Student: The target is the peptide maturation system acyl carrier-related protein from Paenibacillus.

Target sequence: MDLDQVREEINEIVFDVMGMDKNKLKDENYFYEDLLGEAMQFSPRDLLVLFVHIEERLQIQIPEADILNGCFNSLDRIHSTVCRIIQEKRIKELV

Starting binder: QFFNFFEELLKTDDEELLRFLRKMLRFARYAENADDENLEEMAEIVEEFMEVLEIRFKENPDPSEEFREVYKEFQELYEEVKEKAEKQ

Structure prediction before any mutation:
């Protein structure tokens, strides 16, 4: 799965969990916004469900350090972190 | 969205349910350490997962050792989060 497909799958997961319009997920006005803030209004419960679905559907484990450093602060952070993890996994498989 | 997730959890098989619950424990412990502002809400979330397990125990009165271990881990997390919230 290439990185464009990974990013699209992340958007599918967020749509499935939150019901948020996929066009809004790609909108710069939402992409960098704090997920727990007034614009996005995710709850901690929503983040937990999103975390579980991301790990299950993409078959990855998100490191503790990334969670503690705020990888779930925004859609941008989620995309960056997940794409990095998948890229690192693919590099290991080639070695 | 959270209530729909709980209803789906109650319908999954044991292997899938345990896999999800362990992921939830990992995230909840990391989130507890990262964000003190939501400790009371985190305690409520942990308590709700204990209730899911209690419903499953009523349906299967001889739960596996793995289910009992996960329930105990949620109990320990609940106590830790409540203690931190009280010191706020």
């Amino acid at each position: 799965m290439d990185l464009d497909q990974v990013r699209e799958e992340i958007n599918e997961i967020v749509f499935d969990v939150m019901g948020m319009d996929k066009n809004k997920l790609k909108d710069e006005n939402y992409f960098y916004e704090d997920l727990l803030g007034e614009a996005m209004q995710f709850s901690p419960r929503d983040l937990l469900v999103l975390f579980v679905h991301i790990e299950e559907r993409l078959q990855i484990q998100i490191p503790e350090a990334d969670i503690l450093n705020g990888c779930f602060n925004s859609l941008d952070r989620i995309h960056s972190t997940v794409c990095r993890i998948i890229q690192e996994k693919r590099i290991k498989e080639l070695v | 969205q959270f209530f729909n997730f709980f209803e789906e959890l109650l319908k999954t098989d044991d292997e899938e349910l345990l896999r999800f619950l362990r992921k939830m424990l990992r995230f909840a412990r990391y989130a507890e350490n990262a964000d003190d502002e939501n400790l009371e809400e985190m305690a409520e979330i942990v308590e709700e997962f204990m209730e899911v397990l209690e419903i499953r125990f009523k349906e299967n009165p001889d739960p596996s050792e793995e289910f009992r271990e996960v329930y105990k881990e949620f109990q320990e997390l609940y106590e830790e989060v409540k203690e931190k919230a009280e010191k706020q």

All structures and outcomes here are computed predictions, with no binding measurements behind them.

The first round is K11A/K23S. Binder Lys11 has no steady contact, while Lys23 lies against target Val52 and forms salt bridges with Glu55 and Glu56. Is predicted binding preserved, improved, or reduced?

Tutor: Improved, so this becomes the parent sequence, on which further swaps are made. Ala11 stays off the interface. Ser23 still touches target Val52 and hydrogen-bonds to Glu55, and binder Glu8 gains a hydrogen bond to target His53. A short polar side chain may fit here better than lysine, though the two swaps cannot be separated.

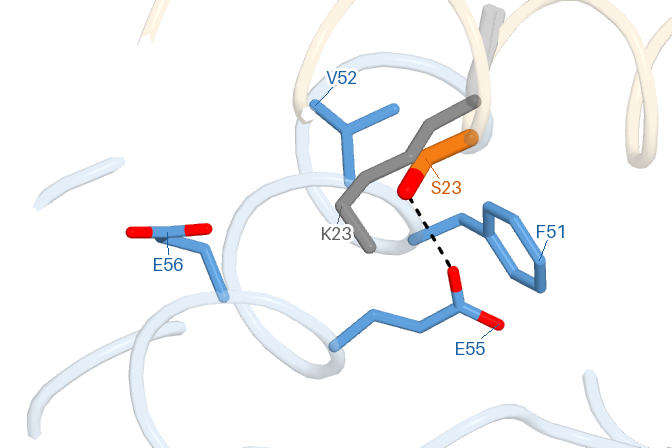
K23S beside target Phe51, Val52, Glu55 and Glu56, with the old side chain gray, the new one orange and target residues blue. These views use one predicted model apiece and draw its polar contacts as dashes; some don't hold up in repeat predictions, and the text doesn't count them.

Student: In Q1V/E48Q, binder Gln1 starts out touching target Val17 and Met18, and binder Glu48 pairs with target Arg45. I claim the variant is a better predicted binder. Agree or disagree?

Tutor: Disagree; it's about equal, and the parent stays. Val1 adds target Val49 to its contacts, but Gln48 loses the salt bridge. The gain and loss may cancel.

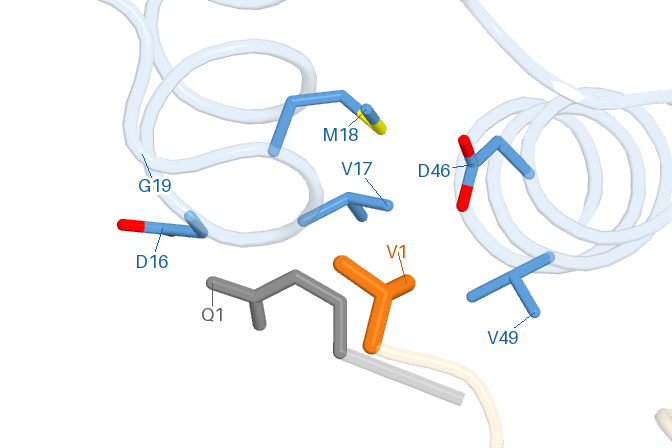
Q1V with target Val17, Met18 and Val49 among its neighbours.

Student: Binder Phe2 rests on target Arg45 and Val49, while binder Glu41 touches target Pro44 and pairs with Arg45. Does F2A/E41Y disrupt the modelled association?

Tutor: Yes, it is disrupted, and we keep the parent. The variant has no reliable placement, so its contacts cannot be read. Trading a salt bridge for a bulky ring may hurt, as may the lost Phe2 packing.

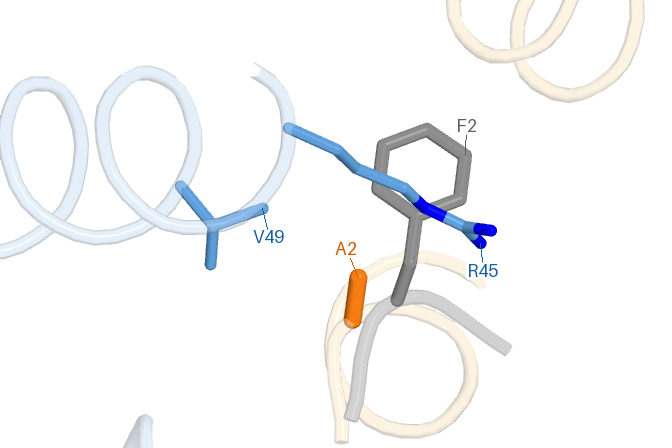
F2A near target Arg45 and Val49.

Student: Tyr30, in binder helix 2, hydrogen-bonds to target Glu64 and leans on Ile67. How does Y30G alter the interaction?

Tutor: The predicted interaction is enhanced, and Y30G is carried forward. Gly30 only grazes target Glu64, Ile67 and Leu68, but binder Phe27 regains a contact with target Phe72, and binder Ala34 reaches target Leu68. Removing the ring probably lets the helix settle against this hydrophobic patch.

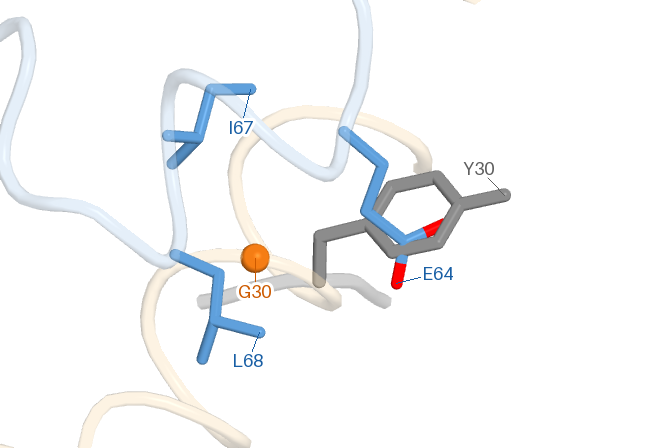
Y30G facing target Glu64, Ile67 and Leu68.

Student: On the same helix, Phe27 sits among target Leu47, Leu48, Phe51, Ile67 and Phe72, and binder Arg29 brushes target Glu64. Is predicted binding preserved, improved, or reduced following F27V/R29N?

Tutor: Greatly reduced, so both swaps are dropped. No dependable pose emerges. Valine is probably too small to fill the ring's hydrophobic pocket, although R29N may contribute.

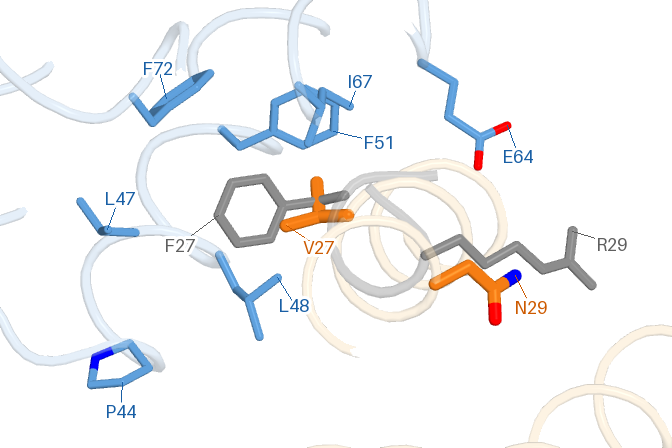
F27V/R29N with target residues including Leu47, Leu48, Phe51, Glu64, Ile67 and Phe72.

Student: Binder Phe20 lies against target Val52 and Glu56. Suppose I claim F20R binds better than the parent sequence. Do you agree?

Tutor: I agree, it is predicted to bind better and becomes the parent. Arg20 keeps both contacts and adds a salt bridge to Glu56. Arginine seems to suit this boundary, offering a hydrocarbon stem to the valine and a positive tip to the acid.

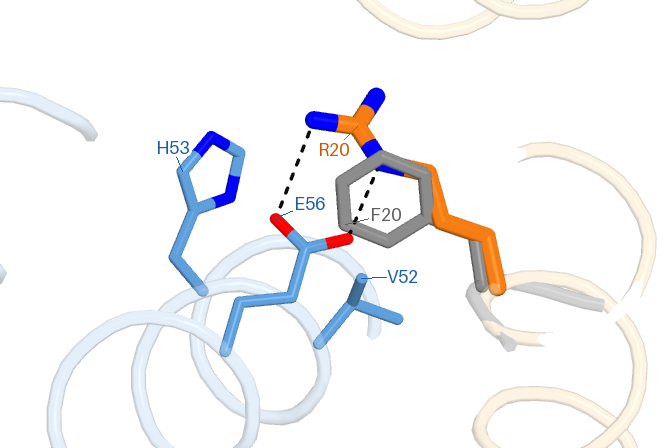
F20R beside target Val52, His53 and Glu56.

Student: Binder Gln1 now only skims target Val17, and binder Arg29 rests on target Glu64. Does Q1S/R29Q disrupt association?

Tutor: No, predicted association is essentially unaffected, and the parent stands. Ser1 skims the same valine, and Gln29 has only a faint contact with Glu64. Neither original side chain appears to contribute much in this parent.

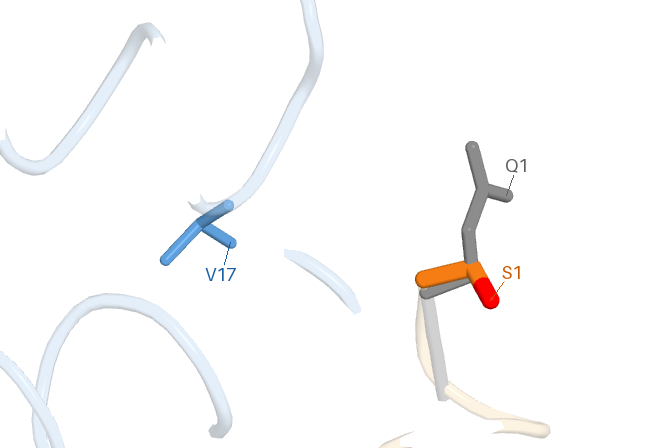
Q1S near target Val17.

Student: Binder Phe2 touches target Arg45, and binder Ser23 hydrogen-bonds to target Glu55. State how F2S/S23F alters the interaction.

Tutor: Its computed strength is about unaltered, so neither swap is kept. The pose shifts, however. Ser2 has no steady contact, and Phe23 occupies the target pocket of Leu47, Leu48, Phe51, Ile67 and Phe72, which binder Phe27 fills in the parent. That suggests the pocket attracts an aromatic ring strongly enough to move the binder.

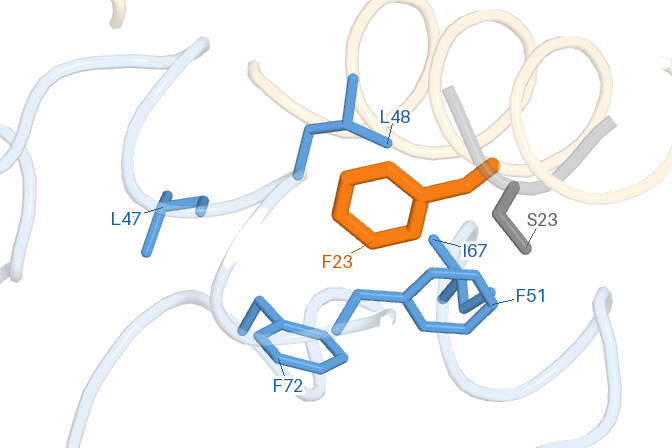
S23F with target Leu47, Leu48, Phe51, Ile67 and Phe72, the old binder overlaid on the new pose.

Student: F2S/F49L changes that same Phe2 along with Phe49, which reaches from binder helix 3 to target Leu48. Is binding preserved, improved, or reduced?

Tutor: Improved in the prediction, and both swaps join the parent. Neither Ser2 nor Leu49 touches the target steadily, so the contacts don't explain the gain. Both rings do appear dispensable.

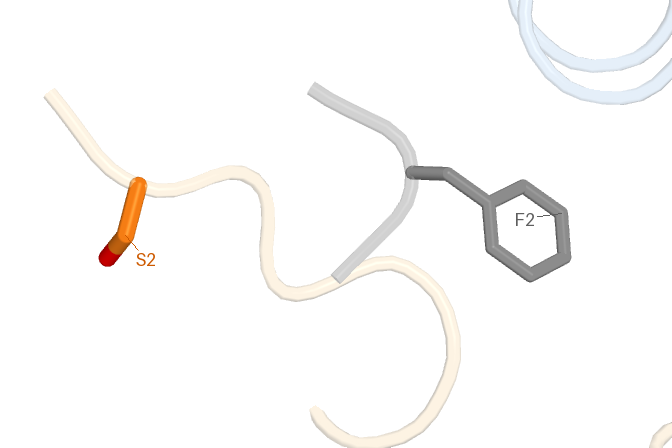
F2S with the old binder overlaid on the new pose and no target residue close enough to draw.

Student: Binder Arg29 still lies against target Glu64. My claim is that R29K makes a better binder. Agree or disagree?

Tutor: Disagree; predicted binding is about equal, so Arg29 stays. Lys29 makes the same contact, as one might expect of another long, positive side chain.

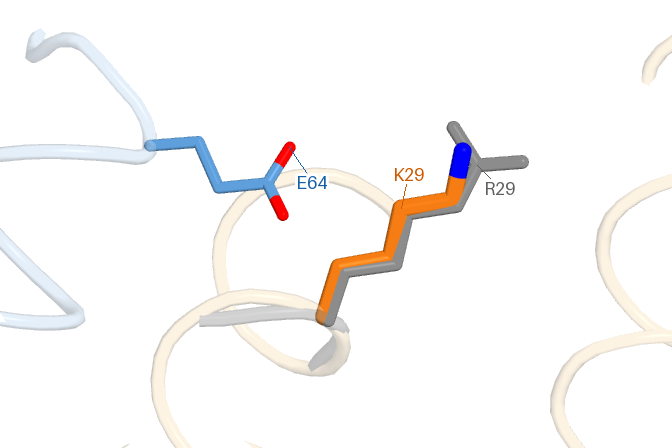
R29K beside target Glu64.

Student: Binder Ser23 and Arg26 both engage target Glu55, by a hydrogen bond and a salt bridge respectively. Arg26 also hydrogen-bonds to the backbone of target Ile62 and touches Pro63 and Glu64. Does S23V/R26I disrupt association?

Tutor: Yes, the modelled association is severely disrupted, and the pair is discarded. The binder shifts, putting Val23 on target Phe51 and Ile67, and its Ile26 on target Glu64, Ile67 and Leu68. Neither side chain can make the old polar links, which probably held the helix in position. More hydrophobic contact need not compensate for that.

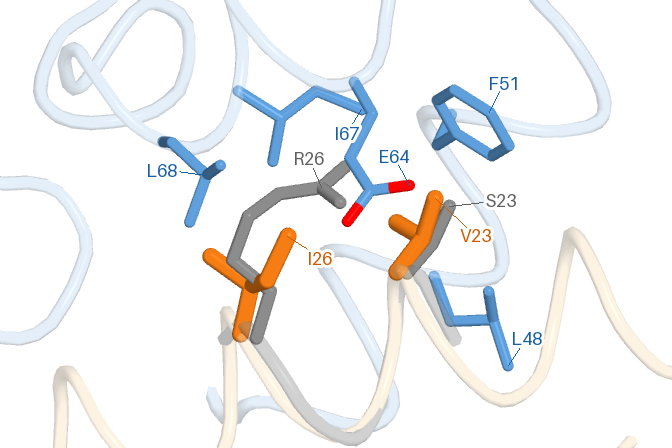
S23V/R26I with target Leu48, Phe51, Glu64, Ile67 and Leu68, the old binder overlaid on the new pose.

Student: Glu86, in binder helix 4, has no lasting target contact. What does E86A do to the interaction?

Tutor: It leaves the predicted interaction much as it was, and is not adopted. Ala86 is also away from the target, which likely explains why little changes.

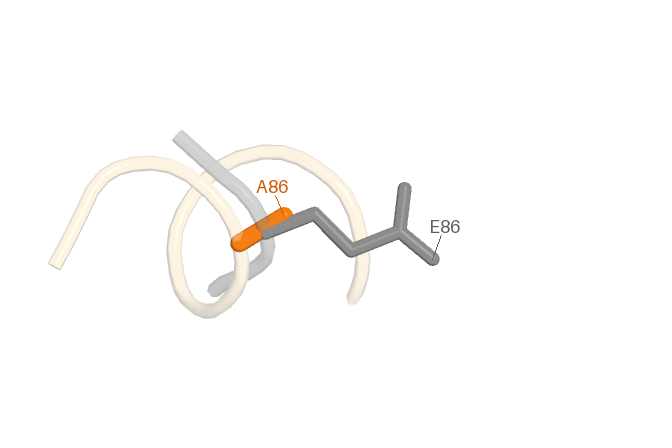
E86A, with no target residue close enough to draw.

Student: Binder Phe3 makes no steady contact, while Phe27 fills the pocket around target Phe51. Is binding preserved, improved, or reduced after F3L/F27N?

Tutor: Sharply reduced, by prediction, so the parent is retained. The binder cannot be placed with confidence. Small, polar asparagine is a poor match for that pocket. Both rounds that replace Phe27 include another swap, but together they point to the ring as an anchor.

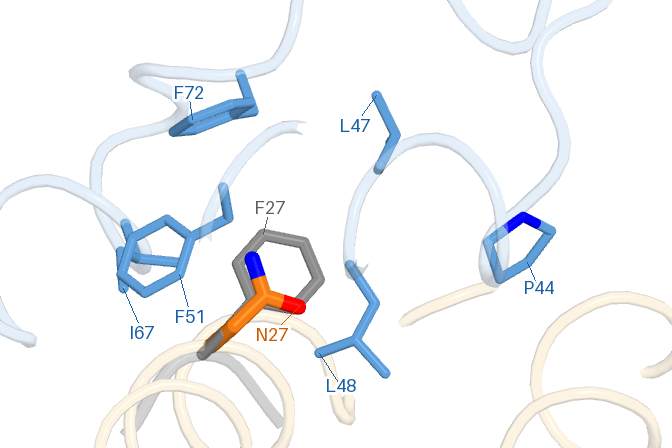
F27N among target Pro44, Leu47, Leu48, Phe51, Ile67 and Phe72.

Student: In binder helix 3, Met42 has no steady contact and Ile45 rests on target Pro44 and Arg45. I claim M42L/I45T beats the parent sequence. Agree or disagree?

Tutor: Agree, it is expected to bind better, and it is the new parent. Leu42 grazes target Pro44, and binder Thr45 keeps the Arg45 contact. Elsewhere, binder Ser2 gains a backbone hydrogen bond to target Arg45, and binder Asn33 meets target Leu68. The pair may seat the binder better, though neither swap can be credited alone.

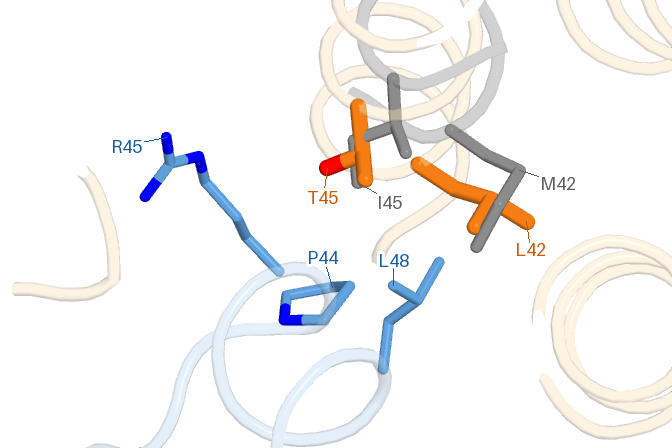
M42L/I45T near target Pro44, Arg45 and Leu48.

Student: Binder Arg29 contacts target Glu64, while Lys84 in binder helix 4 is off the interface. Does R29Q/K84R disrupt association?

Tutor: Yes, predicted association is heavily disrupted, and the parent stays. Gln29 hardly reaches Glu64, and Arg84 has no steady contact. R29Q was tolerated alongside Q1S in an earlier parent, so these contacts don't account for so large a loss.

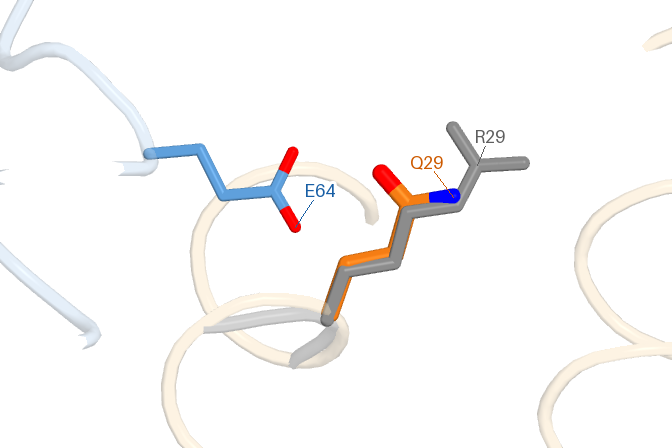
R29Q beside target Glu64.

Student: Phe6, in binder helix 1, leans on target Arg45. State how F6Y alters the interaction.

Tutor: The computed interaction is diminished, so Phe6 remains. Tyr6 scarcely touches Arg45, and binder Ser2 loses both its backbone hydrogen bond to that residue and its contact with target Val49. The added hydroxyl may displace the ring and unsettle the binder's N-terminus.

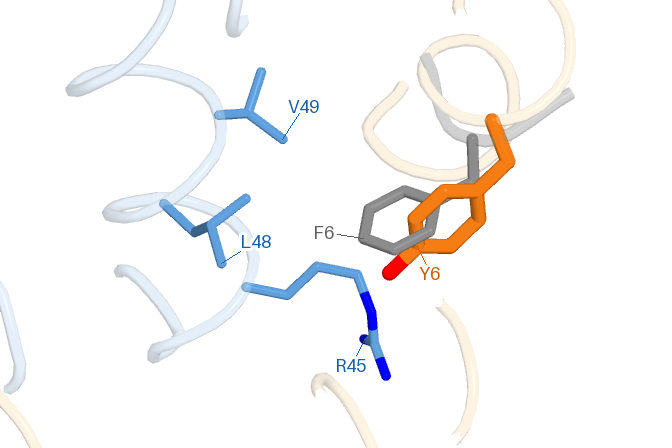
F6Y with target Arg45, Leu48 and Val49.

Student: Binder Ala34 touches target Leu68, and binder Glu51 has no steady partner on the target. Is predicted binding preserved, improved, or reduced with A34M/E51G?

Tutor: Preserved, and the parent is unchanged. Gly51 stays out of contact. Met34 reaches target Leu36 and Pro44, while binder Gly30 and Glu32 take over at target Leu68. The contacts seem to be rearranged without net benefit.

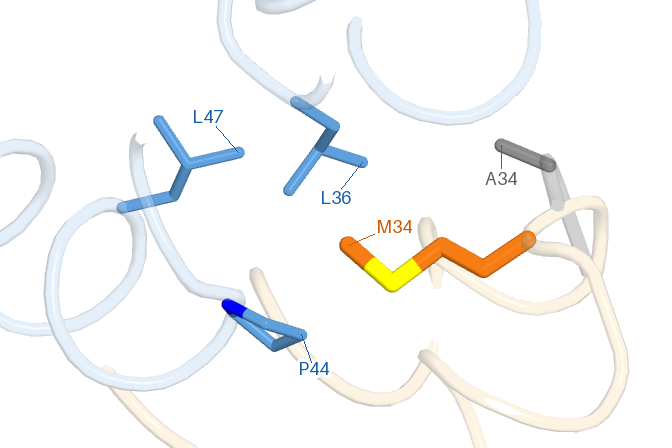
A34M with target Leu36, Pro44 and Leu47, the old binder overlaid on the new pose.

Student: Val46, in binder helix 3, makes no steady target contact. Would you agree that V46T is a better binder?

Tutor: I disagree; it is predicted to bind worse and is set aside. Thr46 makes no steady contact either, yet binder Ser2, Arg29 and Asn33 lose links to target Arg45, Glu64 and Leu68, respectively. A polar group here may disturb the binder's own packing.

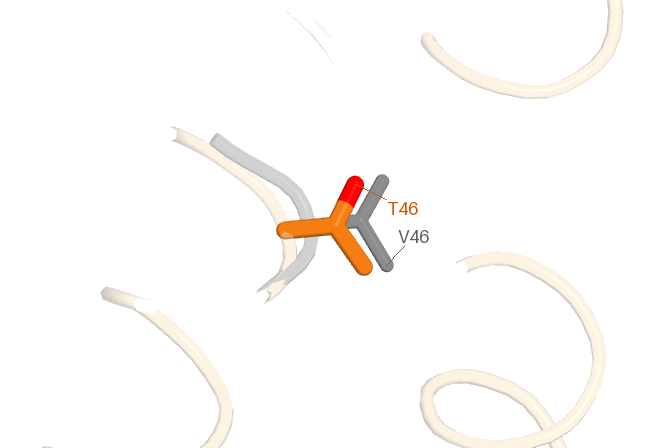
V46T, with no target residue near enough to show.

Student: Which design comes out best overall?

Tutor: The one carrying F2S/K11A/F20R/K23S/Y30G/M42L/I45T/F49L. It is predicted to bind far better than the start, with a confidently modelled interface.

Its sequence: QSFNFFEELLATDDEELLRRLRSMLRFARGAENADDENLEELAETVEELMEVLEIRFKENPDPSEEFREVYKEFQELYEEVKEKAEKQ

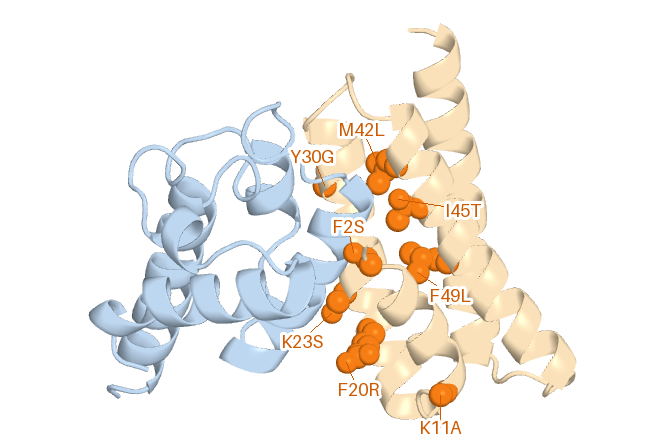
The final complex, with the target pale blue, the binder pale orange and side chains that differ from the start as orange spheres.

Student: So what does this target want from a binder?

Tutor: The predictions favor an interface built on binder helix 2, with an aromatic Phe27 in the target pocket of Leu47, Leu48, Phe51, Ile67 and Phe72. Beside it they favor positive and polar partners for the target's acids: binder Arg19 and Arg20 for Glu56, and a small Ser23 with Arg26 for Glu55. Glycine does better than tyrosine at binder position 30, apparently by allowing a closer approach.

Around target Arg45, they favor packing from binder Phe6 and Thr45 and a negative charge from Glu48. They argue against shrinking Phe27, making binder positions 23 and 26 both hydrophobic, or introducing a hydroxyl at 6 or 46. They also suggest judging a swap by the whole interface, since losing a local contact can accompany a better overall fit.